# A minibinder for 1-deoxy-D-xylulose-5-phosphate synthase

How can a small helical protein cover a surface that mixes oily side chains with acids and exposed backbone? Nonpolar groups gain from burial, while polar ones need partners to replace the water they lose. This problem arises at a site of helices, strands and loops on 1-deoxy-D-xylulose-5-phosphate synthase from the Klebsiella/Raoultella group.

Target sequence: MKAPRDEIGNALIALKQKGYPVVAIDSDLASSTRTDQFQALYPEAFFEMGIAEGSAMSFATGQALEGFMPFYVNFAMFVTGTAWTQLRQACYAKANVKLVGSHPGMDDGPDGASHHALEDLALTRVLPGLTVLTPADAEEIAEAFEQAANITGPVYIRVAREPDAGSR

Starting binder, with three helices: DEEEEERMLELARELARELKRLARRIEDGDPEMMYIKIRIQRKFGNEIRRAEERGEETPEREAEVFEDILEDVREALQ

Structure prediction before any mutation:
Amino acid sequence: MKAPRDEIGNALIALKQKGYPVVAIDSDLASSTRTDQFQALYPEAFFEMGIAEGSAMSFATGQALEGFMPFYVNFAMFVTGTAWTQLRQACYAKANVKLVGSHPGMDDGPDGASHHALEDLALTRVLPGLTVLTPADAEEIAEAFEQAANITGPVYIRVAREPDAGSR
Amino acid sequence: DEEEEERMLELARELARELKRLARRIEDGDPEMMYIKIRIQRKFGNEIRRAEERGEETPEREAEVFEDILEDVREALQ
């Protein structure tokens, strides 16, 4: 049984091998989001930006505007919450940036997971021009990343933390 | 305010162009460029983290960090 996050690195590698100008951007979570697999093969196309989510988003937007296909991979709450202002700017710029939100519904707040389970989807769906992809399980991750690569413009890919629903 | 955000995006674009040149040097077999990339990347993260710790997370401060990093990349590529 595969966890959806375990396929992020594989999807990035596959796109890079197909010739897409993939750049992977991380915020101190490479082992958790499994972008460390991409880093091992393509270290020149991997950027560790640390816990500076807004600046990492701005960096990614610059990459996209200059013809790269950046995938900024972080926990959904940081992509859609902490970096919100920069995400809005990327969408207004119509940048070809790909945002991967892992561990959706994870929240440090006191209200618990069920209240915030869909927060990232609500936040991303109000942004004009942002395409939202929600692969249902690990098997759909490669297809979602390929869809994102063939969409010109900003795309948010929601990647669940848990193995697919059949593994309760 | 808006002018500083536009300036910061232009700096990010300039940095992307120079990092593309650095990456090409790495692909062409210049191993020193990989070490330079790693050092510049660490400096980038450290400067942003330091600004956050001091409560100086402003578009102006971000632009200054991007400017400093851009200068470093350009010097390394000479």

None of these binders has been made or assayed, so every structure and outcome is computed. Each mutant is compared with the parent sequence, the best design up to that point. Mutations always refer to the binder.

## Helix 1 and the phenylalanine on helix 2

Binder M8, on helix 1, only grazes target S58. Where does M8A land relative to the parent sequence?

Prediction: Below it. Alanine makes no steady contact, and binder I48 leaves target S55, although binder E52 reaches target I51. The methionine may help seat the helices despite its light touch.

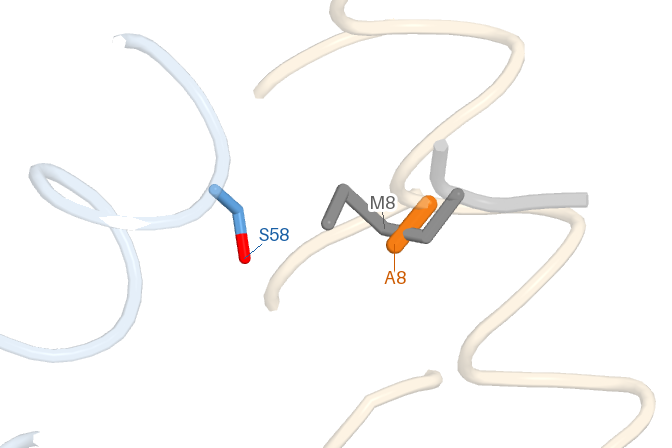
M8A beside target S58, with the old side chain gray, the new one orange and target residues blue, as in all close-ups. Each close-up shows one of several predicted models, with close polar atoms joined by dashes; only those that persist from model to model count as bonds in the text.

Binder I26, late in helix 1, rests against target E44. If we introduce I26V, should we expect an improvement?

Prediction: No, expect a decline. Valine, one carbon shorter, seems unable to reach E44, and a new contact between binder F66 and target S55 does not compensate.

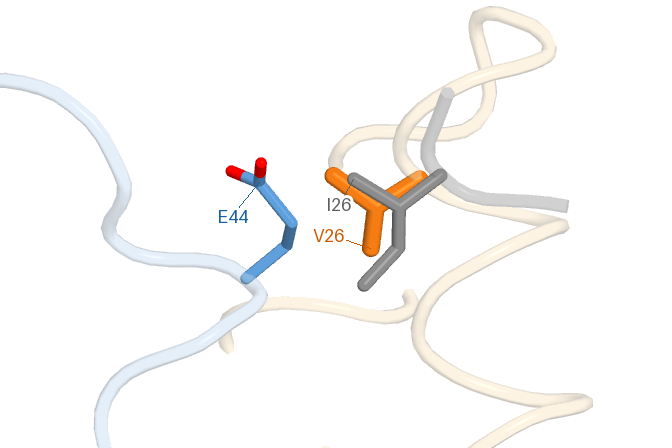
I26V beside target E44.

Binder A16, midway along helix 1, nestles against target Q63 and E66. Would A16V hurt the binder's grip?

Prediction: Yes, severely. The mutant finds no reliable binding position. A branched side chain probably cannot fit where the helix lies so close to the target.

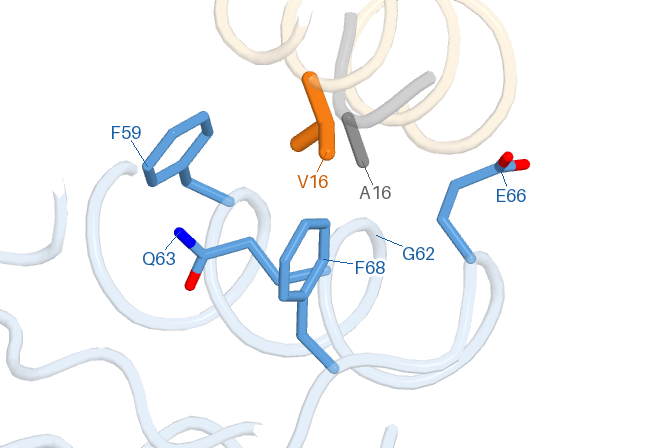
A16V among target F59, G62, Q63, E66 and F68.

Binder F44, on helix 2, lies against target M49. Is binding preserved, improved or reduced following F44D?

Prediction: Greatly reduced, with no dependable model of the complex. Aspartate gives up the ring's nonpolar surface and puts a charge beside methionine, both likely costs.

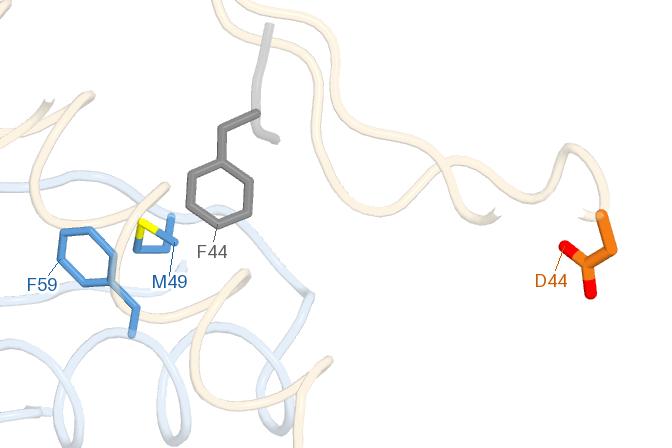
F44D laid onto the parent's pose, with target M49 and F59.

Binder L9, on helix 1, touches target T61. Where does L9F rank against the parent sequence?

Prediction: Far below it. The mutant cannot be placed with confidence. The rigid ring may be too bulky for the space that leucine fills.

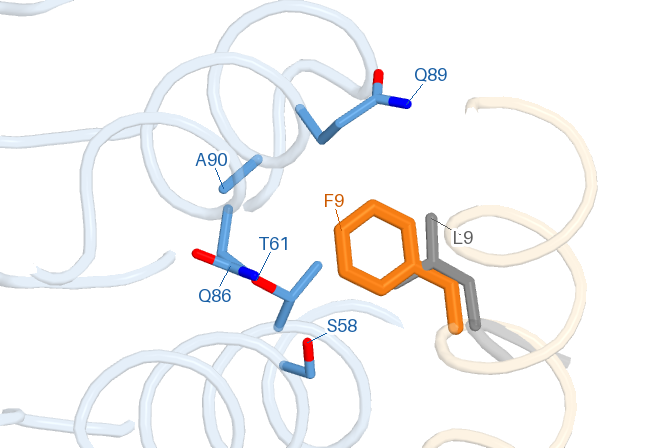
L9F near target S58, T61, Q86, Q89 and A90.

Return to binder A16, beside target Q63 and E66. Should we expect A16N to improve the binder?

Prediction: No, expect a steep decline, again without a trustworthy pose. An amide could in principle hydrogen-bond to these neighbors, but polar asparagine fares like nonpolar valine, which points to size as the problem.

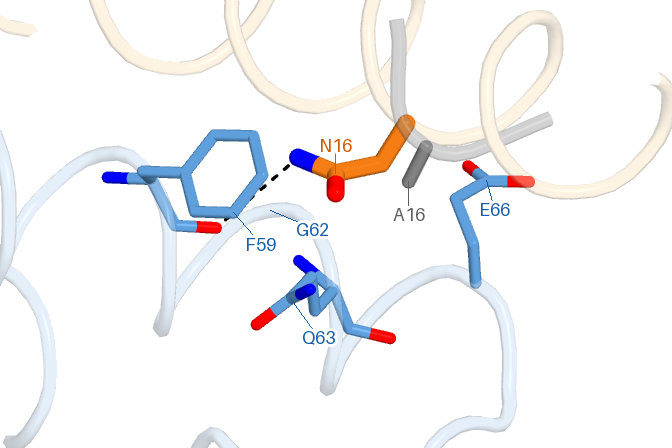
A16N among target F59, G62, Q63 and E66.

Binder L15, on helix 1, leans on target F59. Would L15Y weaken binding?

Prediction: Yes, greatly. No convincing complex emerges. Aromatic rings can pair well, but tyrosine may crowd this spot or bury its hydroxyl without a partner.

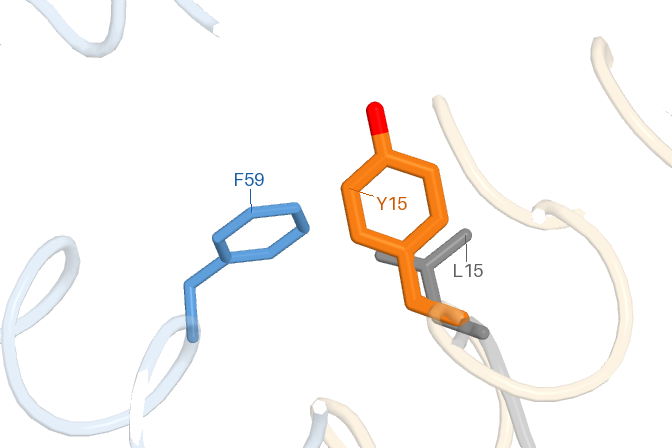
L15Y beside target F59.

Binder A12, on helix 1, just brushes target S58 and G62. Does A12M preserve, improve or reduce binding?

Prediction: It reduces it. Methionine presses against target S58, T61 and G62, so added contact need not mean a better design. Fitting the longer chain may strain the close approach of the helices.

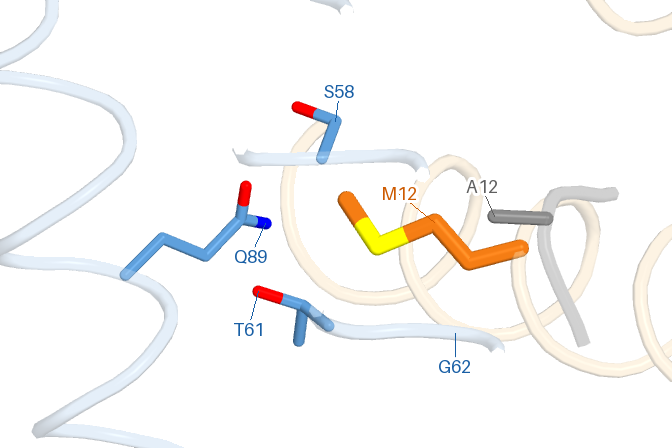
A12M near target S58, T61, G62 and Q89.

Binder I26 meets target E44, as before. Where does I26F land relative to the parent sequence?

Prediction: Below it. The ring has no steady contact. Binder F66 gains target S55, but binder I48 loses it, and binder Q41 loses its hydrogen bond to the backbone of target E48. With both a smaller and a larger residue falling short, isoleucine's shape appears to matter.

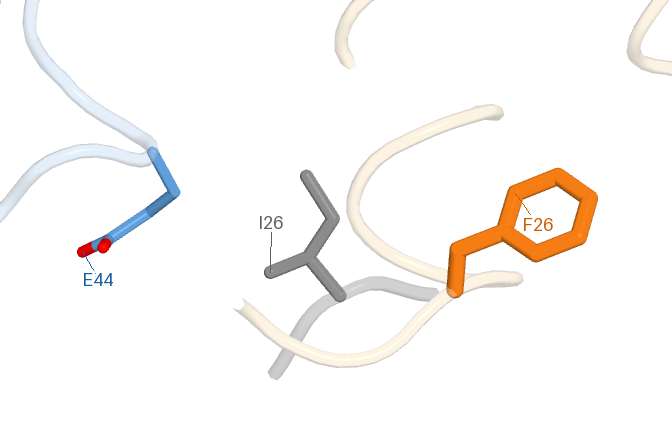
I26F beside target E44.

## The middle of helix 2 and the flanking helices

Binder G45, on helix 2, scarcely meets target M49. If we introduce G45K, should the binder improve?

Prediction: Yes, a large improvement is expected. Lysine forms a salt bridge with target D28 and lies along target E48 and G50. Its long chain and positive tip plausibly suit this acidic patch, and replacing glycine may also steady the helix. G45K joins the parent sequence.

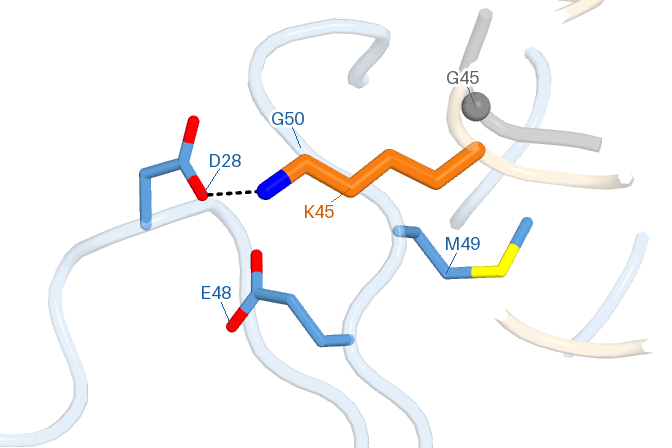
G45K with target D28, E48, M49 and G50.

Binder E62, on helix 3, hydrogen-bonds to target S55. Would E62Q loosen the binder's hold?

Prediction: No, binding should hold steady. Glutamine keeps the hydrogen bond, suggesting that the serine needs no charged partner. The parent sequence retains E62.

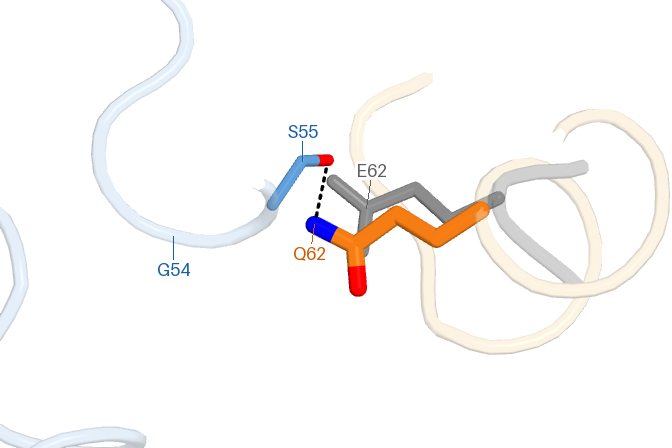
E62Q near target G54 and S55.

In the current parent, binder L9 touches target T61 and L65. Is binding preserved, improved or reduced following L9Q?

Prediction: Reduced. Glutamine keeps L65 but loses T61, while binder E5 picks up target Q89. Together with L9F, this suggests a need for a medium-sized nonpolar side chain.

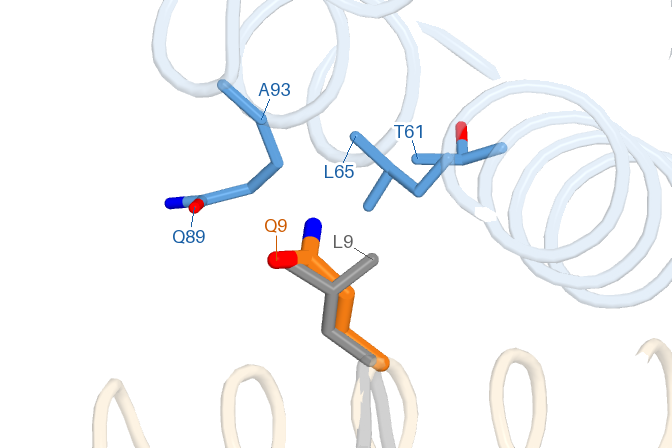
L9Q near target T61, L65, Q89 and A93.

Binder F44 now lies against both target M49 and F59. Where does F44V rank against the parent sequence?

Prediction: Far below it. Valine keeps M49 but loses F59, and binder K45 slips off target G50. New contacts from binder M8 to target S55 and binder F66 to target M49 do not make up the loss. Nonpolar character alone seems insufficient without the ring's reach.

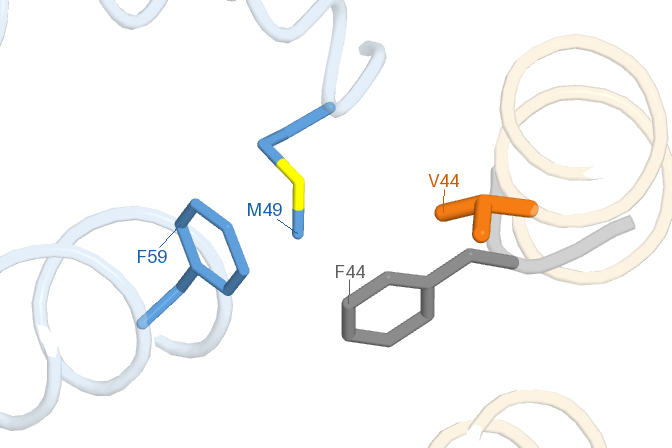
F44V with target M49 and F59.

## The end of helix 2 and neighboring helix 3

Binder E52, on helix 2, sits against target A52. Should we expect E52Y to improve the binder?

Prediction: Yes, improvement is expected. Tyrosine settles against target I51, and binder I48 gains target M49. A ring probably covers this nonpolar loop better than a carboxylate does. E52Y is carried forward.

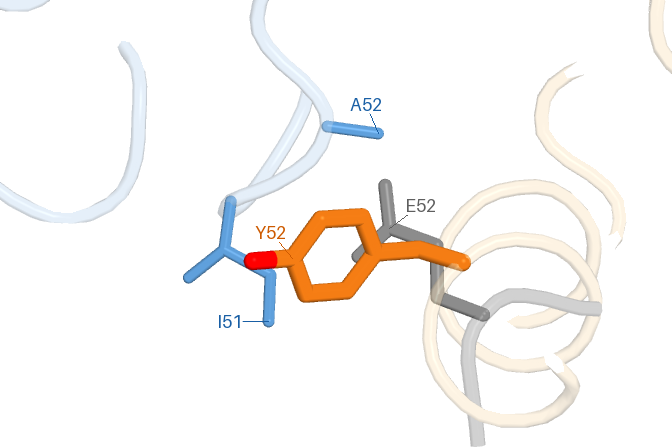
E52Y with target I51 and A52.

Binder I48, a turn earlier, touches target M49, A52 and S55. Would I48L hurt the binder's grip?

Prediction: No, it would improve it. Leucine keeps only S55, so the contacts do not explain the gain. Its greater preference for helices is one possible cause. I48L enters the parent sequence.

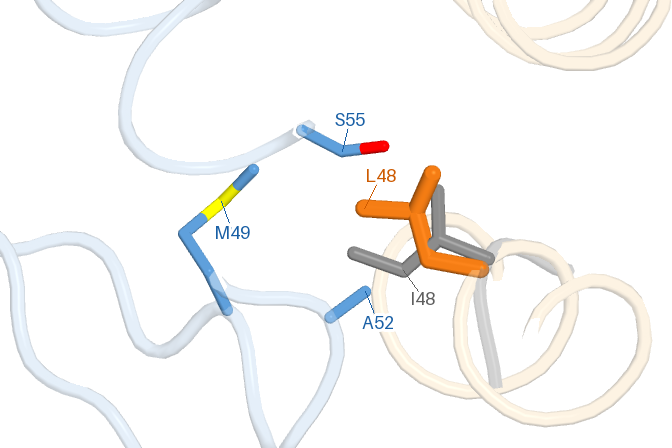
I48L with target M49, A52 and S55.

Binder E62 now rests on target S55 and hydrogen-bonds to both it and target S58. In this setting, does E62Q preserve, improve or reduce binding?

Prediction: Binding is preserved. Glutamine keeps just the hydrogen bond to S55, so the bond to S58 appears to add little. The parent sequence is unchanged.

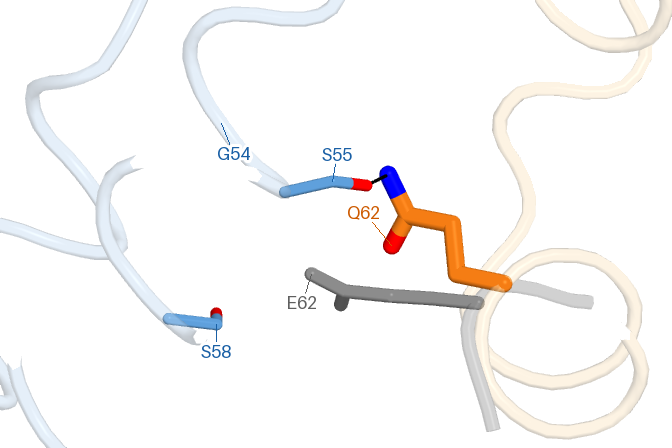
E62Q near target G54, S55 and S58.

## Glutamates on helices 1 and 2

Binder E18, on helix 1, has no lasting contact with the target. Where does E18A land relative to the parent sequence?

Prediction: On par. Alanine makes no steady contact either, and both residues suit a helix, which probably explains the tolerance. The mutation is not kept.

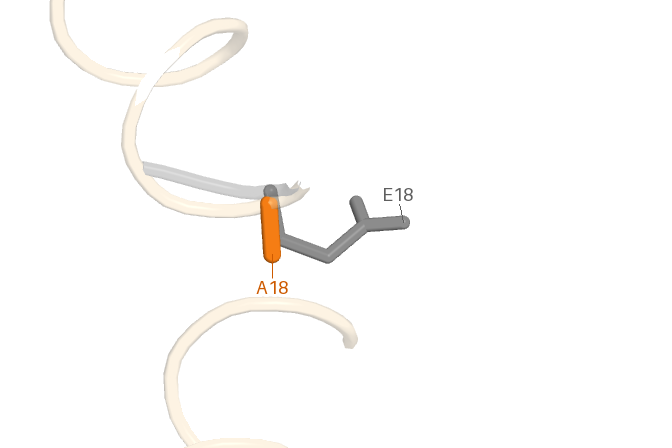
E18A, with no target residue close enough to draw.

Binder E47, on helix 2, also lacks a steady target partner. If we introduce E47K, should we expect an improvement?

Prediction: No, expect no meaningful change, and E47 stays. Lysine finds no partner either. The contrast with G45K suggests that positive charge helps when it can reach a target acid.

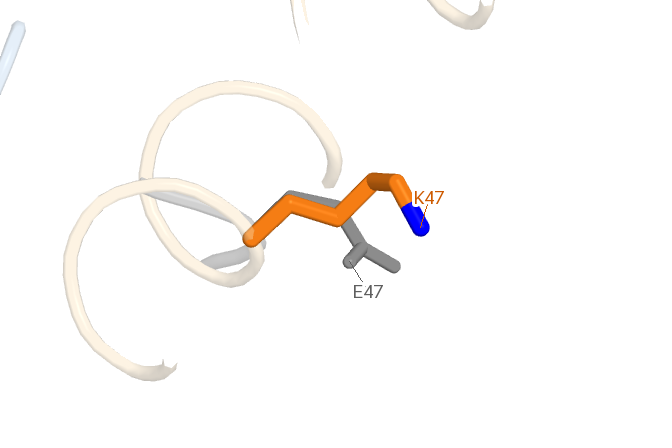
E47K, with no target residue close enough to draw.

## What this target wants from a binder

The best design combines G45K, I48L and E52Y, all on helix 2. It is predicted to be far better than the start, with a confidently modelled interface.

Final binder: DEEEEERMLELARELARELKRLARRIEDGDPEMMYIKIRIQRKFKNELRRAYERGEETPEREAEVFEDILEDVREALQ

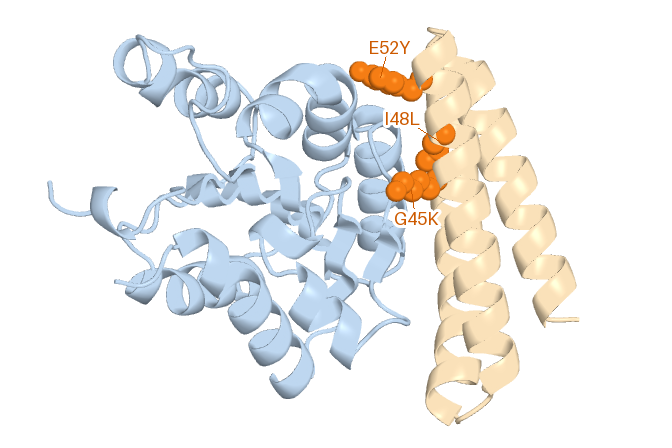
The final complex, with the target pale blue, the binder pale orange and side chains that differ from the start as orange spheres.

On helix 1, the predictions favor a close fit: alanine at binder positions 12 and 16, leucine at 9 against target T61 and L65, and leucine at 15 against target F59. M8 and I26 are also preferred to the replacements tried.

On helix 2, they favor a large nonpolar ring at 44 spanning target M49 and F59, a long positive side chain at 45 reaching target D28, leucine at 48 by target S55, and tyrosine at 52 on target I51. On helix 3, either glutamate or glutamine at 62 can hydrogen-bond to target S55.

Other modelled contacts are never tested by mutation. Binder R13 and R17 form salt bridges with target E66, binder K37 and Q41 hydrogen-bond to the target's backbone, and binder L19 and F66 help cover target F59.

The predictions argue against enlarging binder A12 or A16, placing aromatic rings at 9, 15 or 26, making 9 polar, or putting a small or acidic residue at 44. The changes tried at 18 and 47, away from the target, make little predicted difference.